# A nanobody against a DksA C4-type domain protein

The target, a DksA C4-type domain-containing protein from the unclassified Parcubacteria group: MELSIVTEILGLLQRGQVEQALGHVSMAVSGLALAGPTRHEIAATARGRCQLGSFGTCDDCGKSISTSRLAKTNLAARFCTLCSKQK

The starting nanobody: QVQLVESGGRLVQTGGSLRLSCAASGDTSSIRNMGWFRQAPGKEREFVAAIRISEGMTYYADSVAGRFTISRDNAKNTVALQMNSLKPEDTAIYYCAANARTSSGRNKIYWGQGTQVTVSS

A model of the two together, with the target as the first chain:
Amino acid sequence: MELSIVTEILGLLQRGQVEQALGHVSMAVSGLALAGPTRHEIAATARGRCQLGSFGTCDDCGKSISTSRLAKTNLAARFCTLCSKQK
Amino acid sequence: QVQLVESGGRLVQTGGSLRLSCAASGDTSSIRNMGWFRQAPGKEREFVAAIRISEGMTYYADSVAGRFTISRDNAKNTVALQMNSLKPEDTAIYYCAANARTSSGRNKIYWGQGTQVTVSS
Repeated sequence: MELSIVTEILGLLQRGQVEQALGHVSMAVSGLALAGPTRHEIAATARGRCQLGSFGTCDDCGKSISTSRLAKTNLAARFCTLCSKQK
Repeated sequence: QVQLVESGGRLVQTGGSLRLSCAASGDTSSIRNMGWFRQAPGKEREFVAAIRISEGMTYYADSVAGRFTISRDNAKNTVALQMNSLKPEDTAIYYCAANARTSSGRNKIYWGQGTQVTVSS
């Protein structure tokens, strides 16, 4: 997906606008060329991470996941590039 | 490229109904889903509803579920938002949005100009 989608979501979360960020995640993921169950799982995971404050943060090291990596993985990335290579 | 034009926003009374329409033009075959966002004064733009173009699957914000219905006319490349049981809290500029695949194979969100909805007490 385009980087502008990711930067909008991250900007909303940085400003504390969690509900608005959830809406942008839903809009972005529902348009993906993926099977319905896969889209729903991606959206649920990304929305849940927004609510917990962990969206865009690496599950292993806690550092920021790049906007490029979030865009390439359709918001599904859970690990930064370095930690992803150790998997 | 995709262009979006909203219509139908006006002043209505609390408890009233209103139907918004959005017409898409340009590269309409690239559109994967369309939807509506709204922005009240002093607030961030919030999601309202979306519909997938191919199978018609719908998504709603909790605040509008059961009151608003999104629909699509595939032949006209339009979407509509039927708004029932309107409340003053629904007062906002309503923006049409389209999620479309670009020539690079990436999805991009395109925005309309907005249409004003005002719900009076």

The site takes in the target's amino terminus, a helical surface that includes Met27 and Ser30, the following loop at Gly31 and Leu32, and Arg39 beyond it. The nanobody's CDR1 and CDR2 sit near the end of the Met27 helix, its CDR3 reaches the amino terminus, and its framework covers the surface from target Leu12 to Met27. Numbering runs sequentially along each chain and follows no antibody scheme.

All structures and binding outcomes here come from computation, not measurement.

## The helix end around target Ser30

From what the model says, Arg52Gln in CDR2 likely diminishes binding relative to the starting design. The binder's arginine hydrogen-bonds to the backbone of target Ser30 and Leu32 and lies against Ser30 and Arg39. Being so near another positive charge looks like a liability, yet with glutamine the model cannot place the binder reliably. I infer that arginine's reach and its hydrogen bonds outweigh the repulsion.

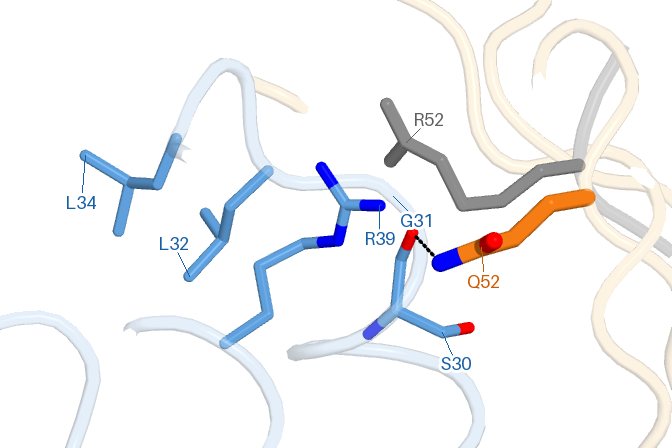
Arg52Gln beside target Ser30, Gly31, Leu32, Leu34 and Arg39, with the old side chain gray, the new one orange and the target's residues blue. Only one of the repeated predictions is pictured each time, with dashes for its possible hydrogen bonds; the description keeps to bonds found in a majority of the models.

Swapping in Asn33Ser in CDR1 is predicted to leave the nanobody a stronger binder. Asparagine hydrogen-bonds to target Ser30 and the Met27 backbone, and touches Met27 and Gly31. Serine keeps only the Ser30 hydrogen bond and nestles against that residue. Nearby, binder Asn99 gains contact with target Gly31, while binder Arg52 stops leaning on Ser30. A smaller polar group probably fits this space more comfortably. This variant becomes the running best.

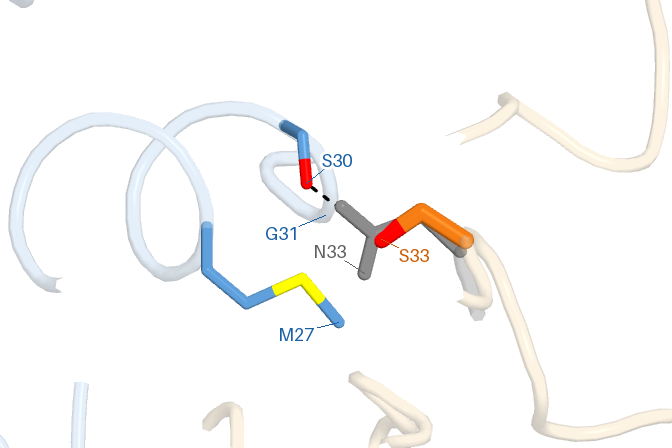
Asn33Ser with target Met27, Ser30 and Gly31.

For Gly35Leu, also in CDR1, the affinity prediction is a steep decline from the running best. Glycine only grazes target Met27, which might suggest a cavity to fill, but the leucine variant has no dependable bound structure. There may be no room for so large a side chain, or leucine may disturb the nanobody itself.

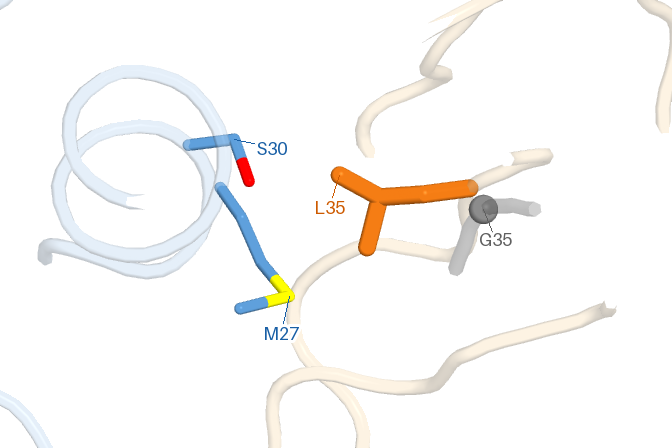
Gly35Leu with target Met27 and Ser30.

What Asn99Gln in CDR3 produces in the model is weaker binding. Asparagine hydrogen-bonds to the backbone of target Met27 and Ala28 and touches Gly31. Glutamine retains the Ala28 bond and the Gly31 contact and presses against Ala28, but loses the bond to Met27. The extra methylene seems to carry the amide past the spot where it can serve both.

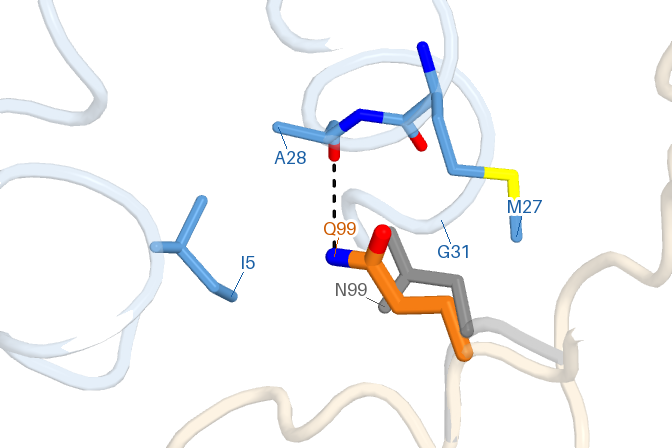
Asn99Gln with target Ile5, Met27, Ala28 and Gly31.

According to the model, Ser33Arg likely diminishes binding a great deal. The binder's serine sits snugly against target Ser30 and hydrogen-bonds to it, whereas arginine yields no trustworthy complex. If this spot is already tight for asparagine, a long, charged side chain should be much harder to house.

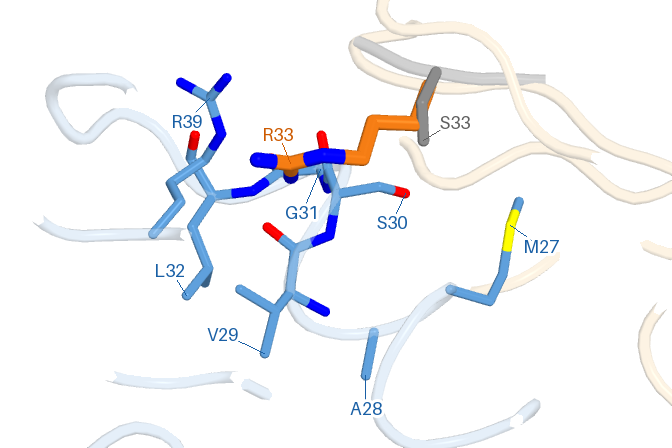
Ser33Arg, laid onto the earlier design's pose, with target Met27, Ala28, Val29, Ser30, Gly31, Leu32 and Arg39.

Swapping in Ser33Asp is also expected to leave a far weaker binder. Again the hydrogen bond to target Ser30 gives way to an uncertain placement. Size alone cannot be the reason, because the similarly sized asparagine docks in the starting design. More likely, a carboxylate is costly to bury here and cannot donate a hydrogen bond to a backbone carbonyl. Ser33 stays.

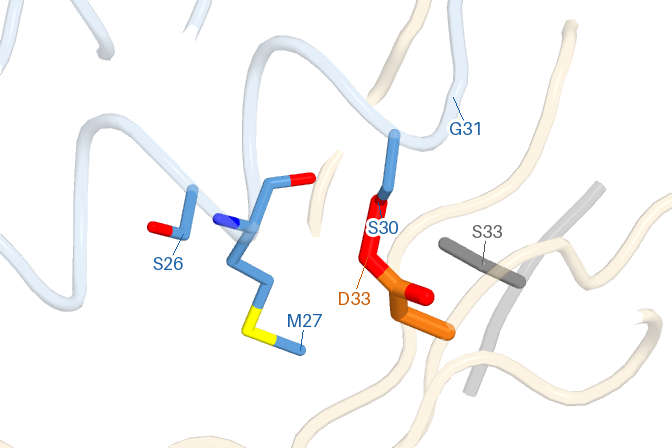
Ser33Asp with target Ser26, Met27, Ser30 and Gly31.

## CDR3 and the target's amino terminus

With Ser104Arg, predicted affinity shows no real departure from the running best. Neither side chain makes a lasting contact with the target, so the added charge apparently finds no steady partner, even with target Glu2 in the neighborhood. The edit is not kept.

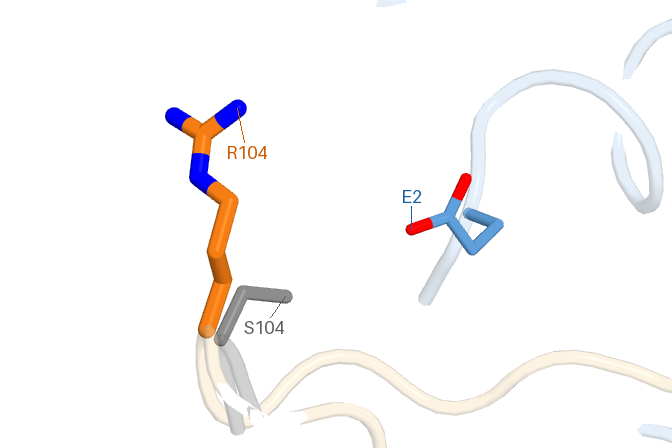
Ser104Arg with target Glu2.

What Asn107Trp produces is much weaker predicted binding. The binder's asparagine rests against target Met1 and hydrogen-bonds to the Gly31 backbone, while its main chain bonds to that of Glu2. It thus bridges the amino terminus and the loop. With tryptophan the model settles on no convincing arrangement, and I suspect the indole is too big for the gap.

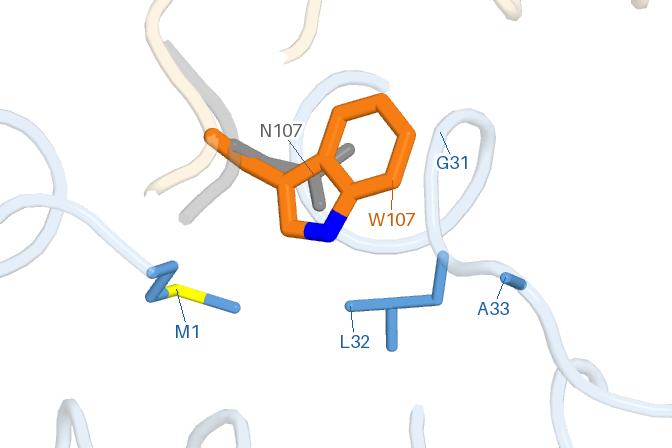
Asn107Trp with target Met1, Gly31, Leu32 and Ala33.

From what the model says, Asn107Asp likely has little effect on binding. Aspartate keeps the contact with target Met1 and the main-chain bond to Glu2. The hydrogen bond to Gly31 goes, as does binder Arg106's contact with Met1. This suggests that the amide's bond to Gly31 is worth little overall. The running best keeps asparagine.

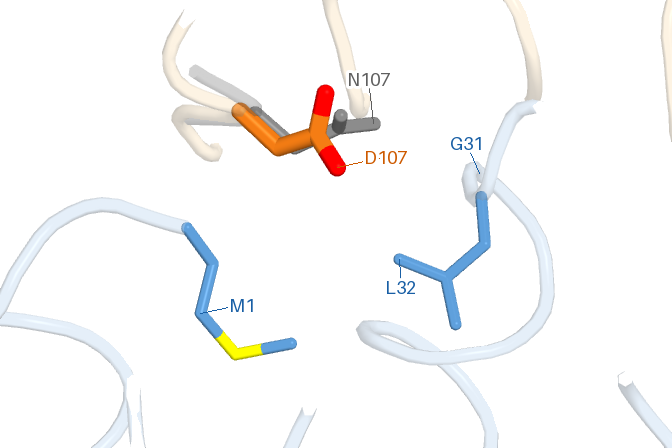
Asn107Asp with target Met1, Gly31 and Leu32.

Swapping in Ile109Met is predicted to leave a weaker binder. Isoleucine lies against target Ile5, and methionine keeps that contact while reaching Met27 too. Elsewhere, binder Arg52 regains its contact with target Ser30, but binder Trp111 comes away from target His24. That loss, or methionine's greater flexibility, may outweigh the additions, and the edit is dropped.

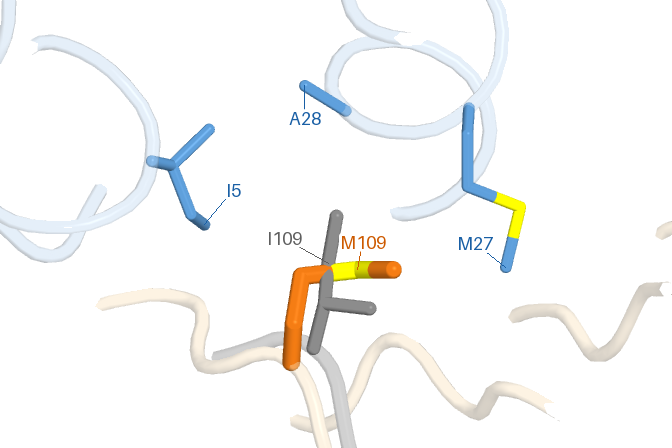
Ile109Met with target Ile5, Met27 and Ala28.

## The loop at target Gly31 and Leu32

For Arg32Tyr in CDR1, computed affinity is about level with the running best. Arginine touches target Gly31, and tyrosine touches both Gly31 and Ala33. Since such different side chains fare alike, neither the charge nor the extra surface seems to matter much. Arg32 stays.

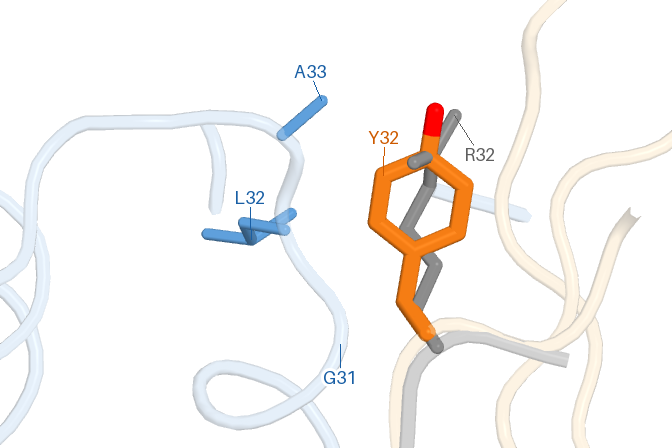
Arg32Tyr with target Gly31, Leu32 and Ala33.

What Asn107Leu produces in the model is tighter binding. Leucine gives up the side-chain hydrogen bond to target Gly31, preserves the main-chain bond to Glu2, and fits against Met1, Gly31 and Leu32 together. Binder Tyr59 also gains a hydrogen bond to target Arg39. Leucine branches at the same carbon as asparagine and aspartate, so it plausibly fills the same gap with a nonpolar surface better suited to the target's methionine and leucine. This variant, which also carries Ser33, is the new running best.

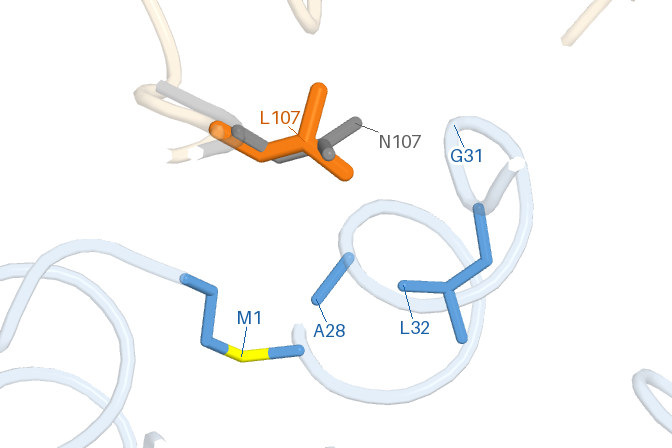
Asn107Leu with target Met1, Ala28, Gly31 and Leu32.

By the model's account, Leu107Gln likely diminishes binding sharply. Glutamine holds on to target Met1 and the Glu2 main chain and adds a hydrogen bond to the Ala28 backbone. However, leucine's contacts with Gly31 and Leu32 vanish, along with the bond from binder Tyr59 to target Arg39. A new polar bond appears to be poor compensation for the nonpolar fit.

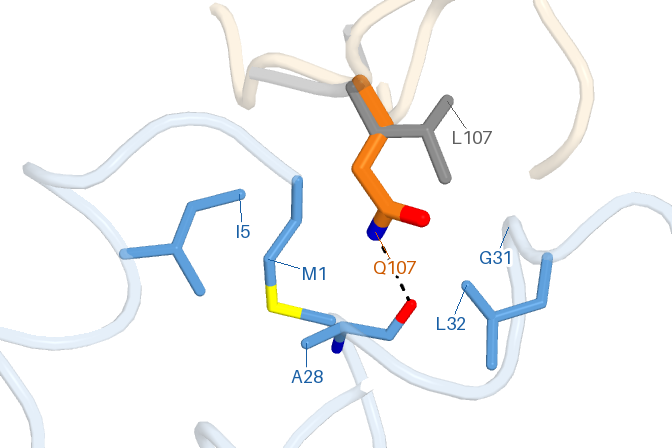
Leu107Gln with target Met1, Ile5, Ala28, Gly31 and Leu32.

## The Met27 helix and its flanks

Swapping in Ser33Gly is expected to leave a much weaker binder. Without serine's hydroxyl, the hydrogen bond to target Ser30 is gone, and glycine merely brushes Met27 and Ser30. Farther off, binder Glu44 loses contact with target Gln20. Smallness is evidently not enough. Taken together, the variants at position 33 suggest a need for a compact, uncharged side chain that can hydrogen-bond to Ser30.

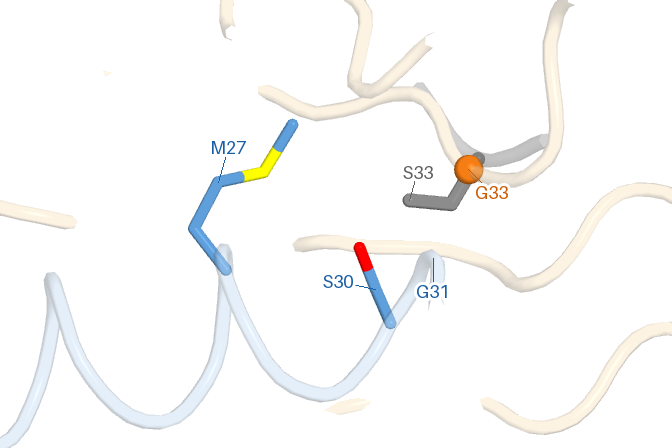
Ser33Gly with target Met27, Ser30 and Gly31.

For Ile109Val, the affinity prediction is a decline from the running best. Valine still meets target Ile5, as isoleucine does, and binder Phe47 even gains contact with target Ser26, so the contacts do not explain the result. With both valine and methionine falling short, isoleucine's particular size and shape may be what counts.

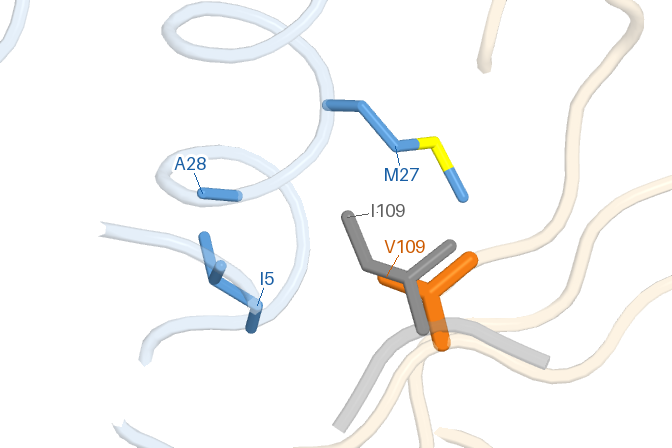
Ile109Val with target Ile5, Met27 and Ala28.

What Ala50His in CDR2 produces is tighter predicted binding. Alanine hardly reaches target Met27 and Ser30, whereas the histidine ring lies against both. Binder Tyr59 shifts its contact from target Ser30 to Ser26 and loses its hydrogen bond to Arg39, which is apparently dispensable. The ring probably fills spare room, and its mixed character would suit a patch made of a methionine and a serine. His50 joins Ser33 and Leu107 in the running best.

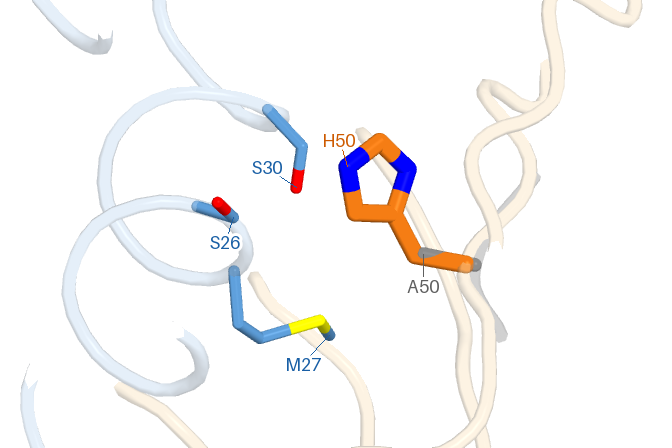
Ala50His with target Ser26, Met27 and Ser30.

From what the model says, Leu107Ile likely diminishes binding by a wide margin. Isoleucine keeps the contact with target Met1 and the main-chain bond to Glu2, but misses Gly31 and Leu32, as glutamine does. These isomers are similarly hydrophobic, which points to shape: branching nearer the backbone seems to keep isoleucine from reaching the loop. Leu107 stays.

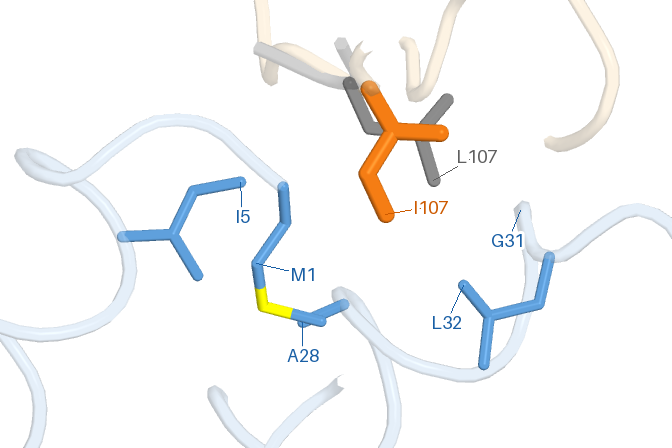
Leu107Ile with target Met1, Ile5, Ala28, Gly31 and Leu32.

## The assembled interface

The best design overall is Asn33Ser/Ala50His/Asn107Leu. The model places it on the target with confidence and predicts far better binding than for the starting nanobody.

Its sequence: QVQLVESGGRLVQTGGSLRLSCAASGDTSSIRSMGWFRQAPGKEREFVAHIRISEGMTYYADSVAGRFTISRDNAKNTVALQMNSLKPEDTAIYYCAANARTSSGRLKIYWGQGTQVTVSS

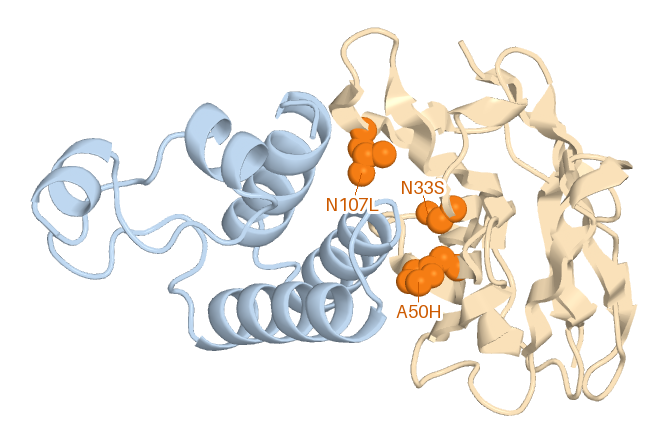
The whole final complex, with the target pale blue, the binder pale orange and the side chains that differ from the start as orange spheres.

## What this target wants

The predictions favor a close fit around the target's Met27 to Leu32 stretch. On the binder, that means a small, neutral hydrogen-bonding side chain at 33, best of all serine, and histidine over alanine at 50 to cover target Met27 and Ser30. Binder Arg52 and Asn99 are both preferred to glutamine, probably because their lengths suit the target backbone groups they bond to.

Toward the amino terminus, the predictions favor leucine at binder position 107, spanning target Met1, Gly31 and Leu32, and isoleucine at 109 against target Ile5. Binder positions 32 and 104 tolerate the edits tried, without gain.

The modelled interface also rests on binder residues that are never edited here. Phe37, Phe47 and Trp111 cover the helix around target Gly23, His24 and Met27, while Glu44 and Glu55 form salt bridges with target Arg15 and Arg39, respectively.

On the binder, the predictions argue against charge or a missing side chain at 33, leucine in place of Gly35, tryptophan, glutamine or isoleucine at 107, and methionine or valine at 109. At this site, an added contact or a conservative-looking edit is no assurance of better predicted binding, and the shape of each side chain appears to matter as much as its chemistry.